# Side-chain edits in a minibinder against an HTH asnC-type domain-containing protein

Target sequence: MDKTDERLVAALRHDARASLSDLALQLNLSRTTVRARIERLIQRGDVLGFTVVLKEDVLRDPVRGLMMIGIEGRGTNRITRALQGLKEVRAVHSTNGRWDLIVELGTETLEELDQALAKIRMFEGVQTSETNLLLSTKKST

Starting minibinder, 74 residues: DEEEVHISASVDQNGIVTVALEDENGNISPLRFPVDEEGDFIRELRRRFPDADDEIKDLMIEFFEILVRDYERQ

The two are predicted to dock like this:
Amino acid sequence: MDKTDERLVAALRHDARASLSDLALQLNLSRTTVRARIERLIQRGDVLGFTVVLKEDVLRDPVRGLMMIGIEGRGTNRITRALQGLKEVRAVHSTNGRWDLIVELGTETLEELDQALAKIRMFEGVQTSETNLLLSTKKST
Amino acid sequence: DEEEVHISASVDQNGIVTVALEDENGNISPLRFPVDEEGDFIRELRRRFPDADDEIKDLMIEFFEILVRDYERQ
Repeated sequence: MDKTDERLVAALRHDARASLSDLALQLNLSRTTVRARIERLIQRGDVLGFTVVLKEDVLRDPVRGLMMIGIEGRGTNRITRALQGLKEVRAVHSTNGRWDLIVELGTETLEELDQALAKIRMFEGVQTSETNLLLSTKKST
Repeated sequence: DEEEVHISASVDQNGIVTVALEDENGNISPLRFPVDEEGDFIRELRRRFPDADDEIKDLMIEFFEILVRDYERQ
């Protein structure tokens, strides 16, 4: 992506419903240029599409975790596939540096999260980890 | 009005558990204790937040215990 494409994507991130005219004015481009650039970004796969995000999509997992995993030996691909088979796992990321994998977890309850951590720790080759937990809840005052 | 409360926690490779409460004003109050010092964690939690809801304090203790178990599985 060039700098003009980056500015266009930034504007769409702010307001995906912006009209071609609004984007053209904001970016000092013609409407035709904006349209052509958006079409090219989609065609190339730089922009996959646009969607609606519902409140329930954001609140599906009241308990969330981030588990950073160090793996001994050559088991990263095998462990990644095993992780992707767990219902509690929302994402698995390969990393470069201190950790080999970052695992995003989401569950309904803390007990489910604890059980997921236990299952992941049992995978052969998982040697070191660091775990971060998050709970968001409401409190009446 | 109901207020949203955020509890976060982590354990590092040295076995230090951090449990943090973020209030509605964005103030963050972290507590840091080794995995083998749960009693000290609970004592400090009660001292620092004497008026906090018991349910919130219980959740913070549960976070500590989950992370102790996770660390000990290594």

The target was an HTH asnC-type domain-containing protein. The binder's first strand paired through backbone hydrogen bonds with the target strand spanning Thr131 to Lys139. Its second helix covered target Leu133 and Leu135 and the target helix running from Leu110 to Arg121.

No experiments were performed, and all structures and effects on binding were model predictions. Each variant was made from, and compared with, the best design so far, termed the baseline.

## 1. S8M and D12Y

Together, S8M and D12Y likely disfavored complex formation strongly. In the binder's first strand, Ser8 had only grazed target Leu133 and Leu134, and Asp12 had grazed target Glu130. The variant had no reliable pose. Larger side chains may have disturbed the strand pairing, but the edits could not be separated.

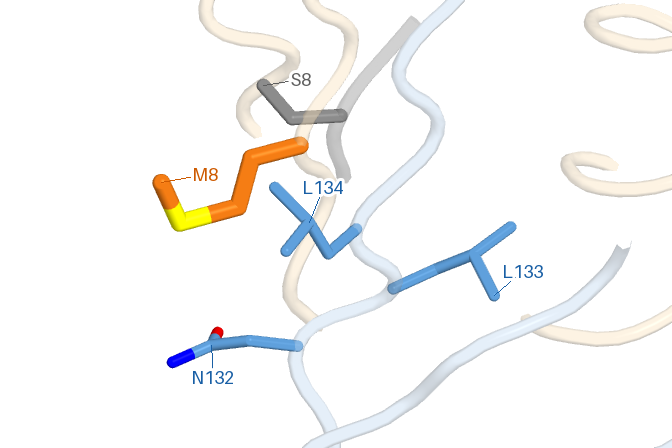
S8M beside target Asn132, Leu133 and Leu134, with the old side chain gray, the new one orange and target residues blue. The close-ups each come from a single predicted structure, whose polar contacts are dashed; only those that persist from model to model count as bonds in the text.

## 2. S8K and L67H

With S8K and L67H, predicted binding suffered severely. Binder Leu67, in the second helix, had rested on target Thr131 and Leu133, and the variant could not be placed confidently. Polar histidine may have suited that surface poorly, although the lysine at strand position 8 could also have been responsible.

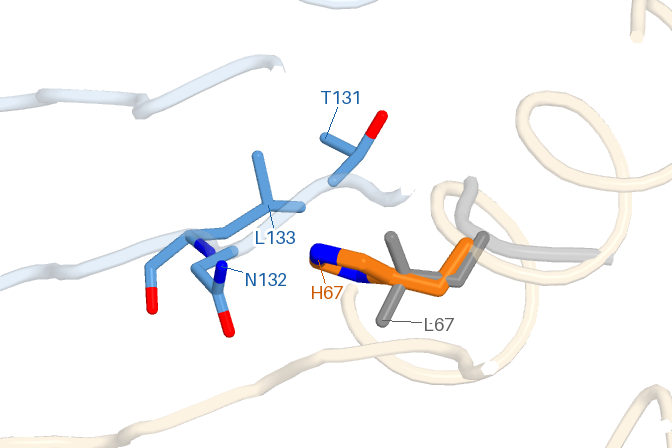
L67H near target Thr131, Asn132 and Leu133, overlaid on the baseline pose.

## 3. A52E

With A52E, the binder was expected to bind more tightly. Ala52, in a binder loop, had made no lasting target contact, whereas Glu52 formed a salt bridge with target Lys139. The longer, acidic side chain apparently reached a positive charge that alanine could not use. This variant became the baseline.

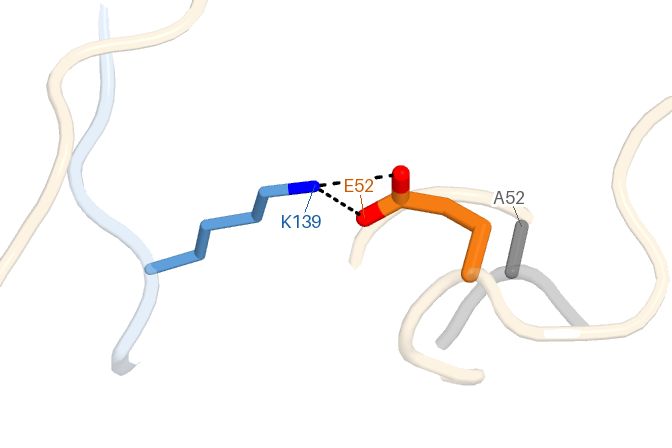
A52E with target Lys139.

## 4. I66Y and R73Y

When I66Y and R73Y were applied, predicted binding fell sharply. In the binder's second helix, Ile66 had contacted target Leu110, Asp114 and Leu133, while Arg73 had paired with target Asp114 and lain against Ala118 and Arg121. No dependable pose emerged. Crowding at position 66 and the lost charge at 73 were both plausible causes.

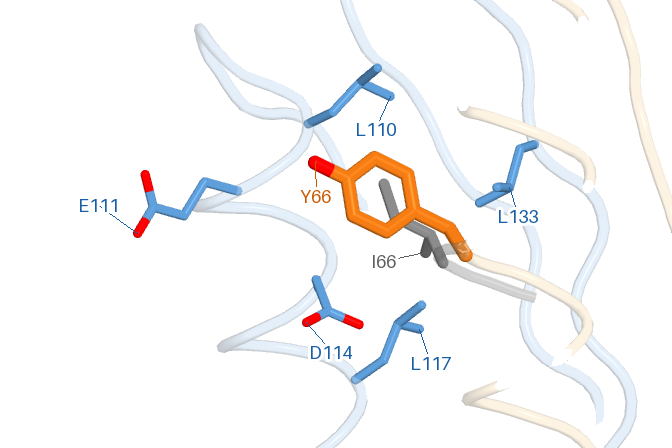
I66Y among target Leu110, Asp114, Leu117 and Leu133.

## 5. S10L and D70W

The S10L and D70W edits greatly compromised predicted affinity. Binder Ser10, in the first strand, had touched target Asn132. Binder Asp70, in the second helix, had contacted target Leu117, formed a salt bridge with Arg121 and hydrogen-bonded to Thr131. The variant's pose was uncertain. Tryptophan could not reproduce that polar network, though leucine may have contributed to the loss.

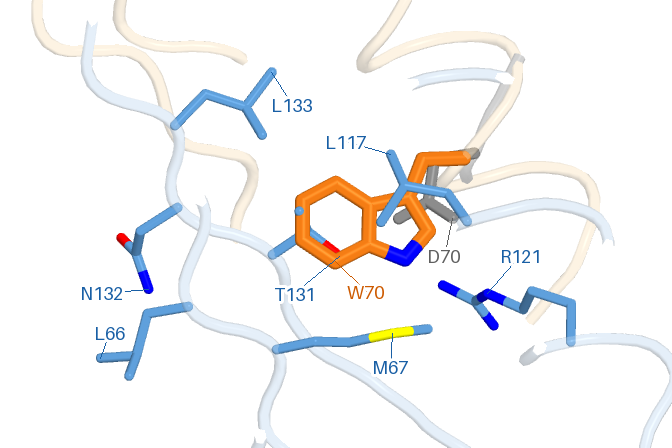
D70W near target Leu117, Arg121 and Thr131, overlaid on the baseline pose.

## 6. H6E and F63M

H6E with F63M likely favored complex formation strongly. In the binder's first strand, Glu6 kept the hydrogen bond that His6 had made to target Ser136, nestled against that residue and added salt bridges with target Arg60 and Arg64. In the second helix, Met63 retained phenylalanine's contacts with target Leu110, Leu133 and Leu135, but not Leu134.

Charge complementarity and methionine's flexible fit among the leucines could each have helped, and neither edit was tested alone. Both joined A52E in the new baseline.

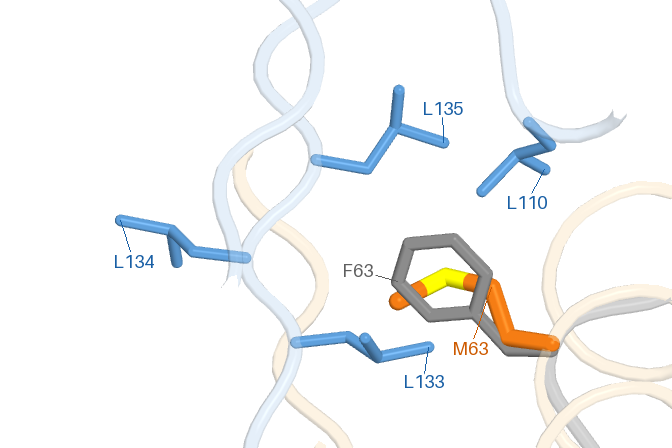
F63M against target Leu110, Leu133, Leu134 and Leu135.

## 7. E52W

With E52W, predicted binding suffered. The binder loop lost its salt bridge with target Lys139, and Trp52 found no steady partner, although binder Ile66 regained contact with target Leu133. Since alanine and tryptophan both fared worse than glutamate, position 52 appeared to benefit from negative charge rather than size.

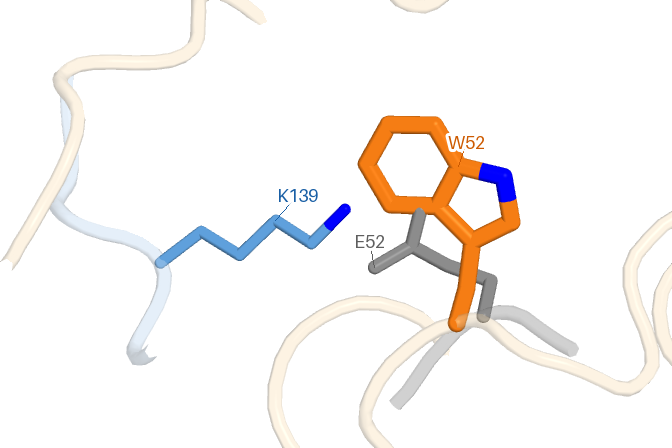
E52W near target Lys139.

## 8. V5W and M63F

With V5W and M63F, the binder was expected to bind far less tightly. Binder Trp5 kept the strand's backbone bond to target Thr137 but leaned on that residue instead of Lys139, and the salt bridge from binder Glu52 to Lys139 disappeared. Binder Phe63 recovered target Leu134, and binder Ile66 touched Leu133. Tryptophan may have disturbed the lysine's surroundings, so the result did not establish that the reversion to phenylalanine was harmful.

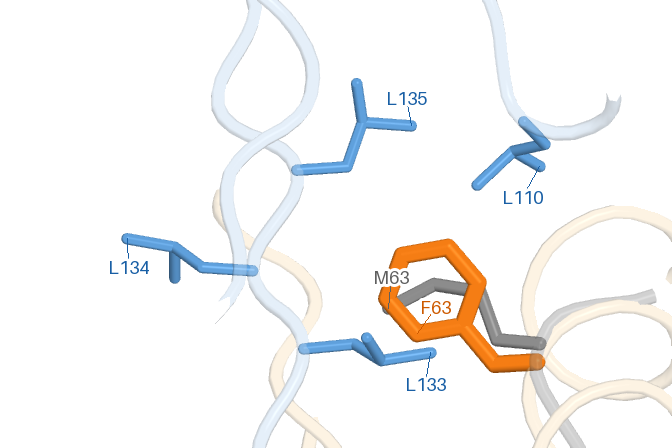
M63F against target Leu110, Leu133, Leu134 and Leu135.

## 9. E62A

When E62A was applied, predicted binding stayed essentially flat. Glu62, in the binder's second helix, had lain against target Leu110, which alanine only brushed. That contact seemed to contribute little, and the baseline was kept.

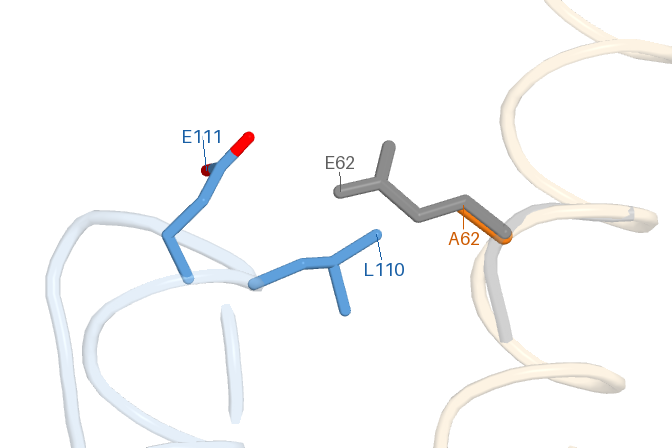
E62A beside target Leu110 and Glu111.

## 10. E3K

The E3K edit largely spared predicted affinity. Near the start of the binder's first strand, Lys3 preserved the backbone bond to target Lys139 and the contact with Thr141. Neither interaction required a particular charge, which probably explained the tolerance. The edit was not retained.

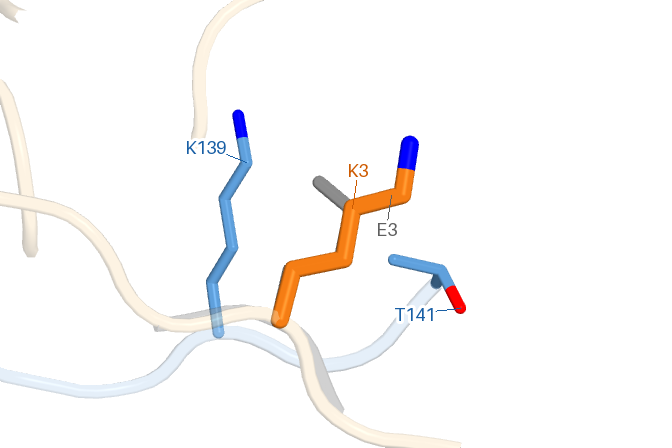
E3K with target Lys139 and Thr141.

## 11. D12N

D12N likely left complex formation about the same. At the end of the binder's first strand, aspartate and asparagine alike made only glancing contact with target Glu130. Removing a negative charge near that glutamate brought no evident benefit, and Asp12 stayed.

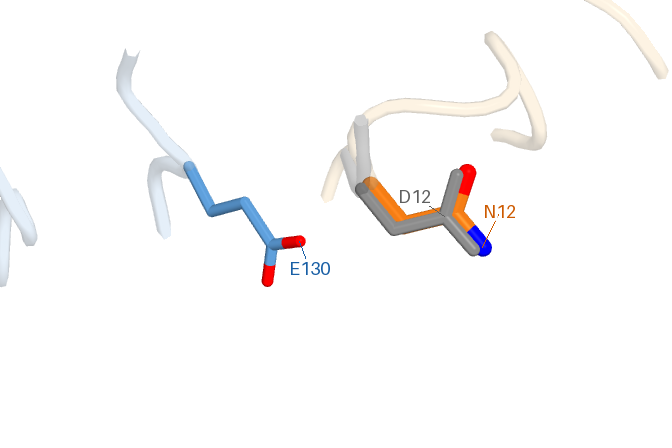
D12N beside target Glu130.

## 12. R48E

With R48E, predicted binding was little affected. Position 48, in the binder's first helix, made no persistent target contact as either arginine or glutamate. The charge reversal was presumably too remote to matter and was not carried forward.

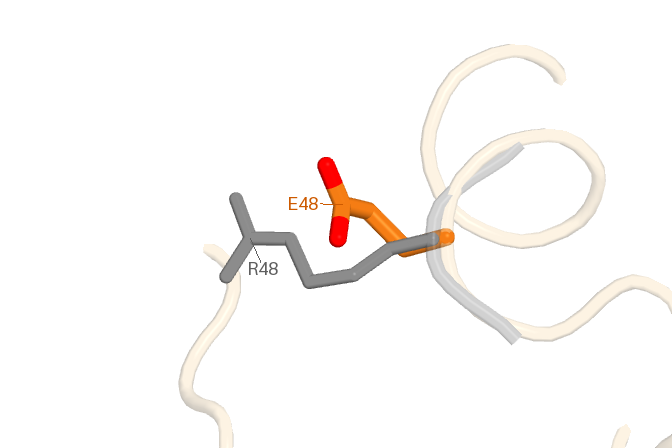
R48E, with no target residue close enough to be drawn.

## 13. A9Y and R73K

With A9Y and R73K, the binder was expected to bind much less tightly. Binder Tyr9 kept the strand's backbone bond to target Leu133. Helical Lys73 still touched target Arg121 but lost arginine's salt bridge with Asp114 and its contact with Ala118.

Elsewhere, binder Ile7 left target Leu135, binder Ile66 gained Leu133, and binder Gln74 traded Arg121 for a hydrogen bond to the target Ser129 backbone. These shifts suggested a reseated interface, which tyrosine's bulk, lysine's shorter reach or both could have caused.

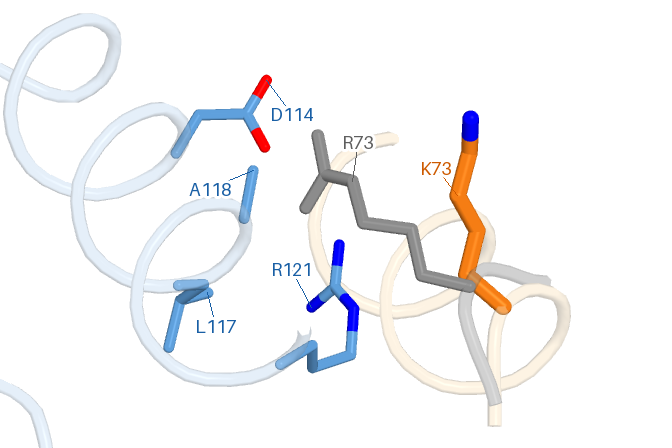
R73K among target Asp114, Leu117, Ala118 and Arg121.

## 14. I66Q

When I66Q was applied, predicted binding dropped steeply. Binder Ile66 had sat against target Leu110 and Asp114, and the glutamine variant yielded no trustworthy pose. This single edit showed that the helical position was sensitive in its own right. With the earlier tyrosine variant, it suggested a need for a compact, nonpolar side chain.

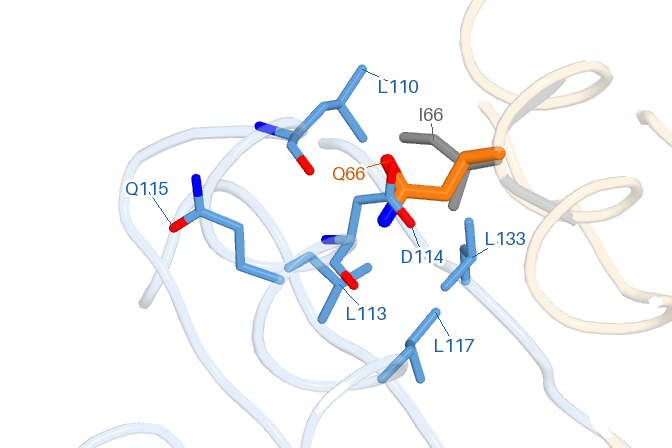
I66Q near target Leu110, Asp114 and Leu133, overlaid on the baseline pose.

## 15. E62Q

The E62Q edit left predicted affinity nearly unchanged. Binder Gln62 rested on target Leu110 as glutamate had. Together with E62A, this implied that neither charge nor length mattered much here. The baseline kept Glu62.

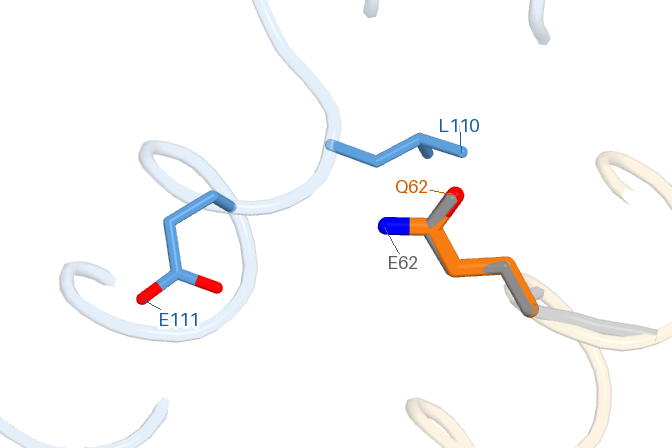
E62Q beside target Leu110 and Glu111.

## 16. Q13V and I66R

Q13V with I66R likely disfavored complex formation to a large degree. Gln13, in a binder loop, had hydrogen-bonded to target Arg98 and contacted Trp99 and Glu130. The variant could not be positioned reliably. Arginine at binder position 66 might have paired with target Asp114, but the outcome fitted the apparent need for nonpolar contact with Leu110. A cost from valine was not excluded.

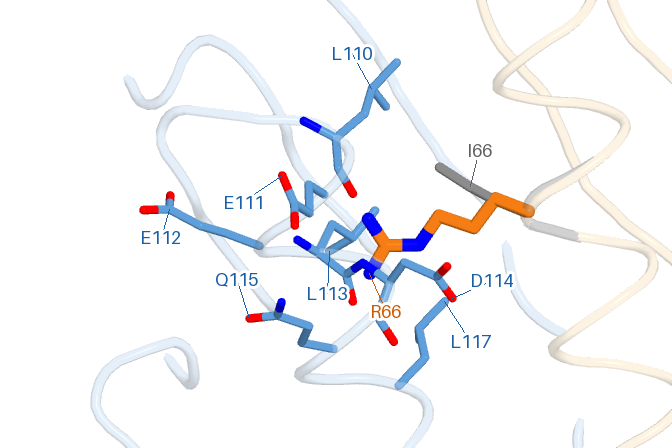
I66R near target Leu110, Asp114 and Leu117, overlaid on the baseline pose.

## 17. E4Y and L67K

With E4Y and L67K, predicted binding suffered heavily. Binder Glu4, in the first strand, had lain against target Lys138, and binder Leu67 against target Thr131 and Leu133. No credible pose was obtained. As with histidine, a polar replacement for Leu67 may have been costly to bury, but again a second edit confounded the comparison.

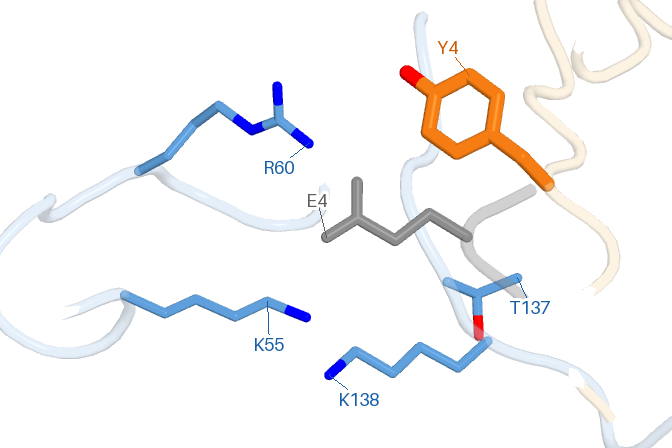
E4Y near target Arg60, Thr137 and Lys138, overlaid on the baseline pose.

## 18. I7F and Q13W

With I7F and Q13W, the binder was expected to bind less tightly. Binder Phe7 kept both the strand's backbone bond and the side-chain contact with target Leu135. In the binder loop, Trp13 lay against target Arg98 but lost glutamine's hydrogen bond to it and the contacts with Trp99 and Glu130. Those losses or a poorer fit of phenylalanine could have explained the decline.

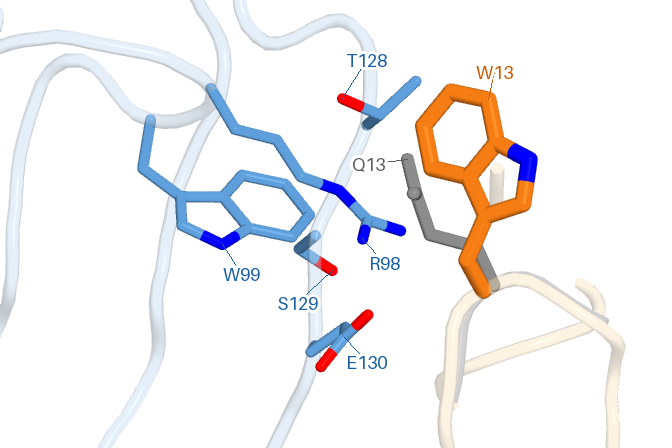
Q13W near target Arg98, Trp99 and Glu130.

## 19. Q13Y

When Q13Y was applied, predicted binding stayed roughly level. Binder Tyr13 gave up the hydrogen bond to target Arg98 and the Trp99 contact, but rested on Arg98 and Glu130 and made a backbone hydrogen bond to Glu130. The new interactions may have offset the losses, so an aromatic residue was not necessarily harmful here. The baseline was unchanged.

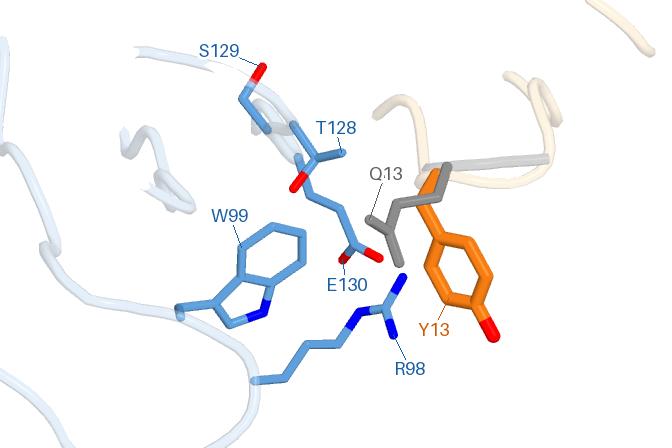
Q13Y near target Arg98, Trp99 and Glu130.

## Final design

The best design was variant 6, carrying H6E, A52E and F63M. It was predicted to bind far better than the starting design, with a confidently modelled interface.

Final sequence: DEEEVEISASVDQNGIVTVALEDENGNISPLRFPVDEEGDFIRELRRRFPDEDDEIKDLMIEMFEILVRDYERQ

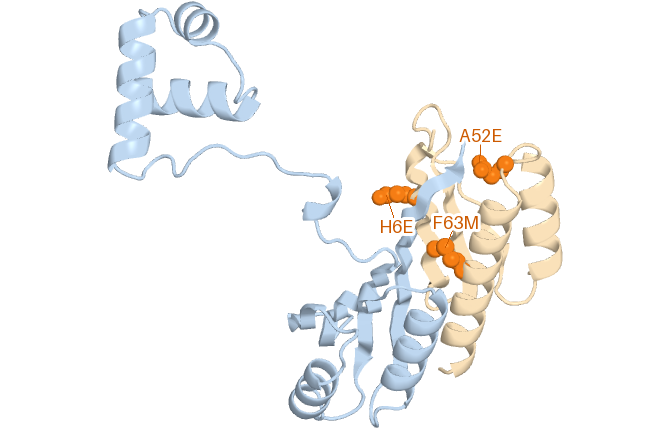
The final complex, with the target pale blue, the binder pale orange and side chains that differ from the start shown as orange spheres.

## What the predictions favored

The predictions favored a binder strand paired with the target through the backbones of positions 3, 5, 7, 9 and 11, alongside a helix covering target Leu110, Leu133 and Leu135. That helix presented nonpolar Met63, Ile66 and Leu67. The evidence was clearest for Ile66, where every variant with a polar, charged or aromatic replacement fared far worse.

Around this core, the favored binder side chains complemented the target's charges: Glu52 for Lys139, Glu6 for Arg60 and Arg64, Asp70 for Arg121, and Arg69 and Arg73 for Asp114. Only the contribution of Glu52 was isolated. Binder positions 3, 12, 13, 48 and 62 tolerated the single edits tried, without predicted gain.

The predictions argued against polar residues at binder positions 66 and 67, loss of the salt bridges, and added bulk along the paired strand. Apart from the findings at positions 52 and 66, these cautions rested on paired edits and remained tentative.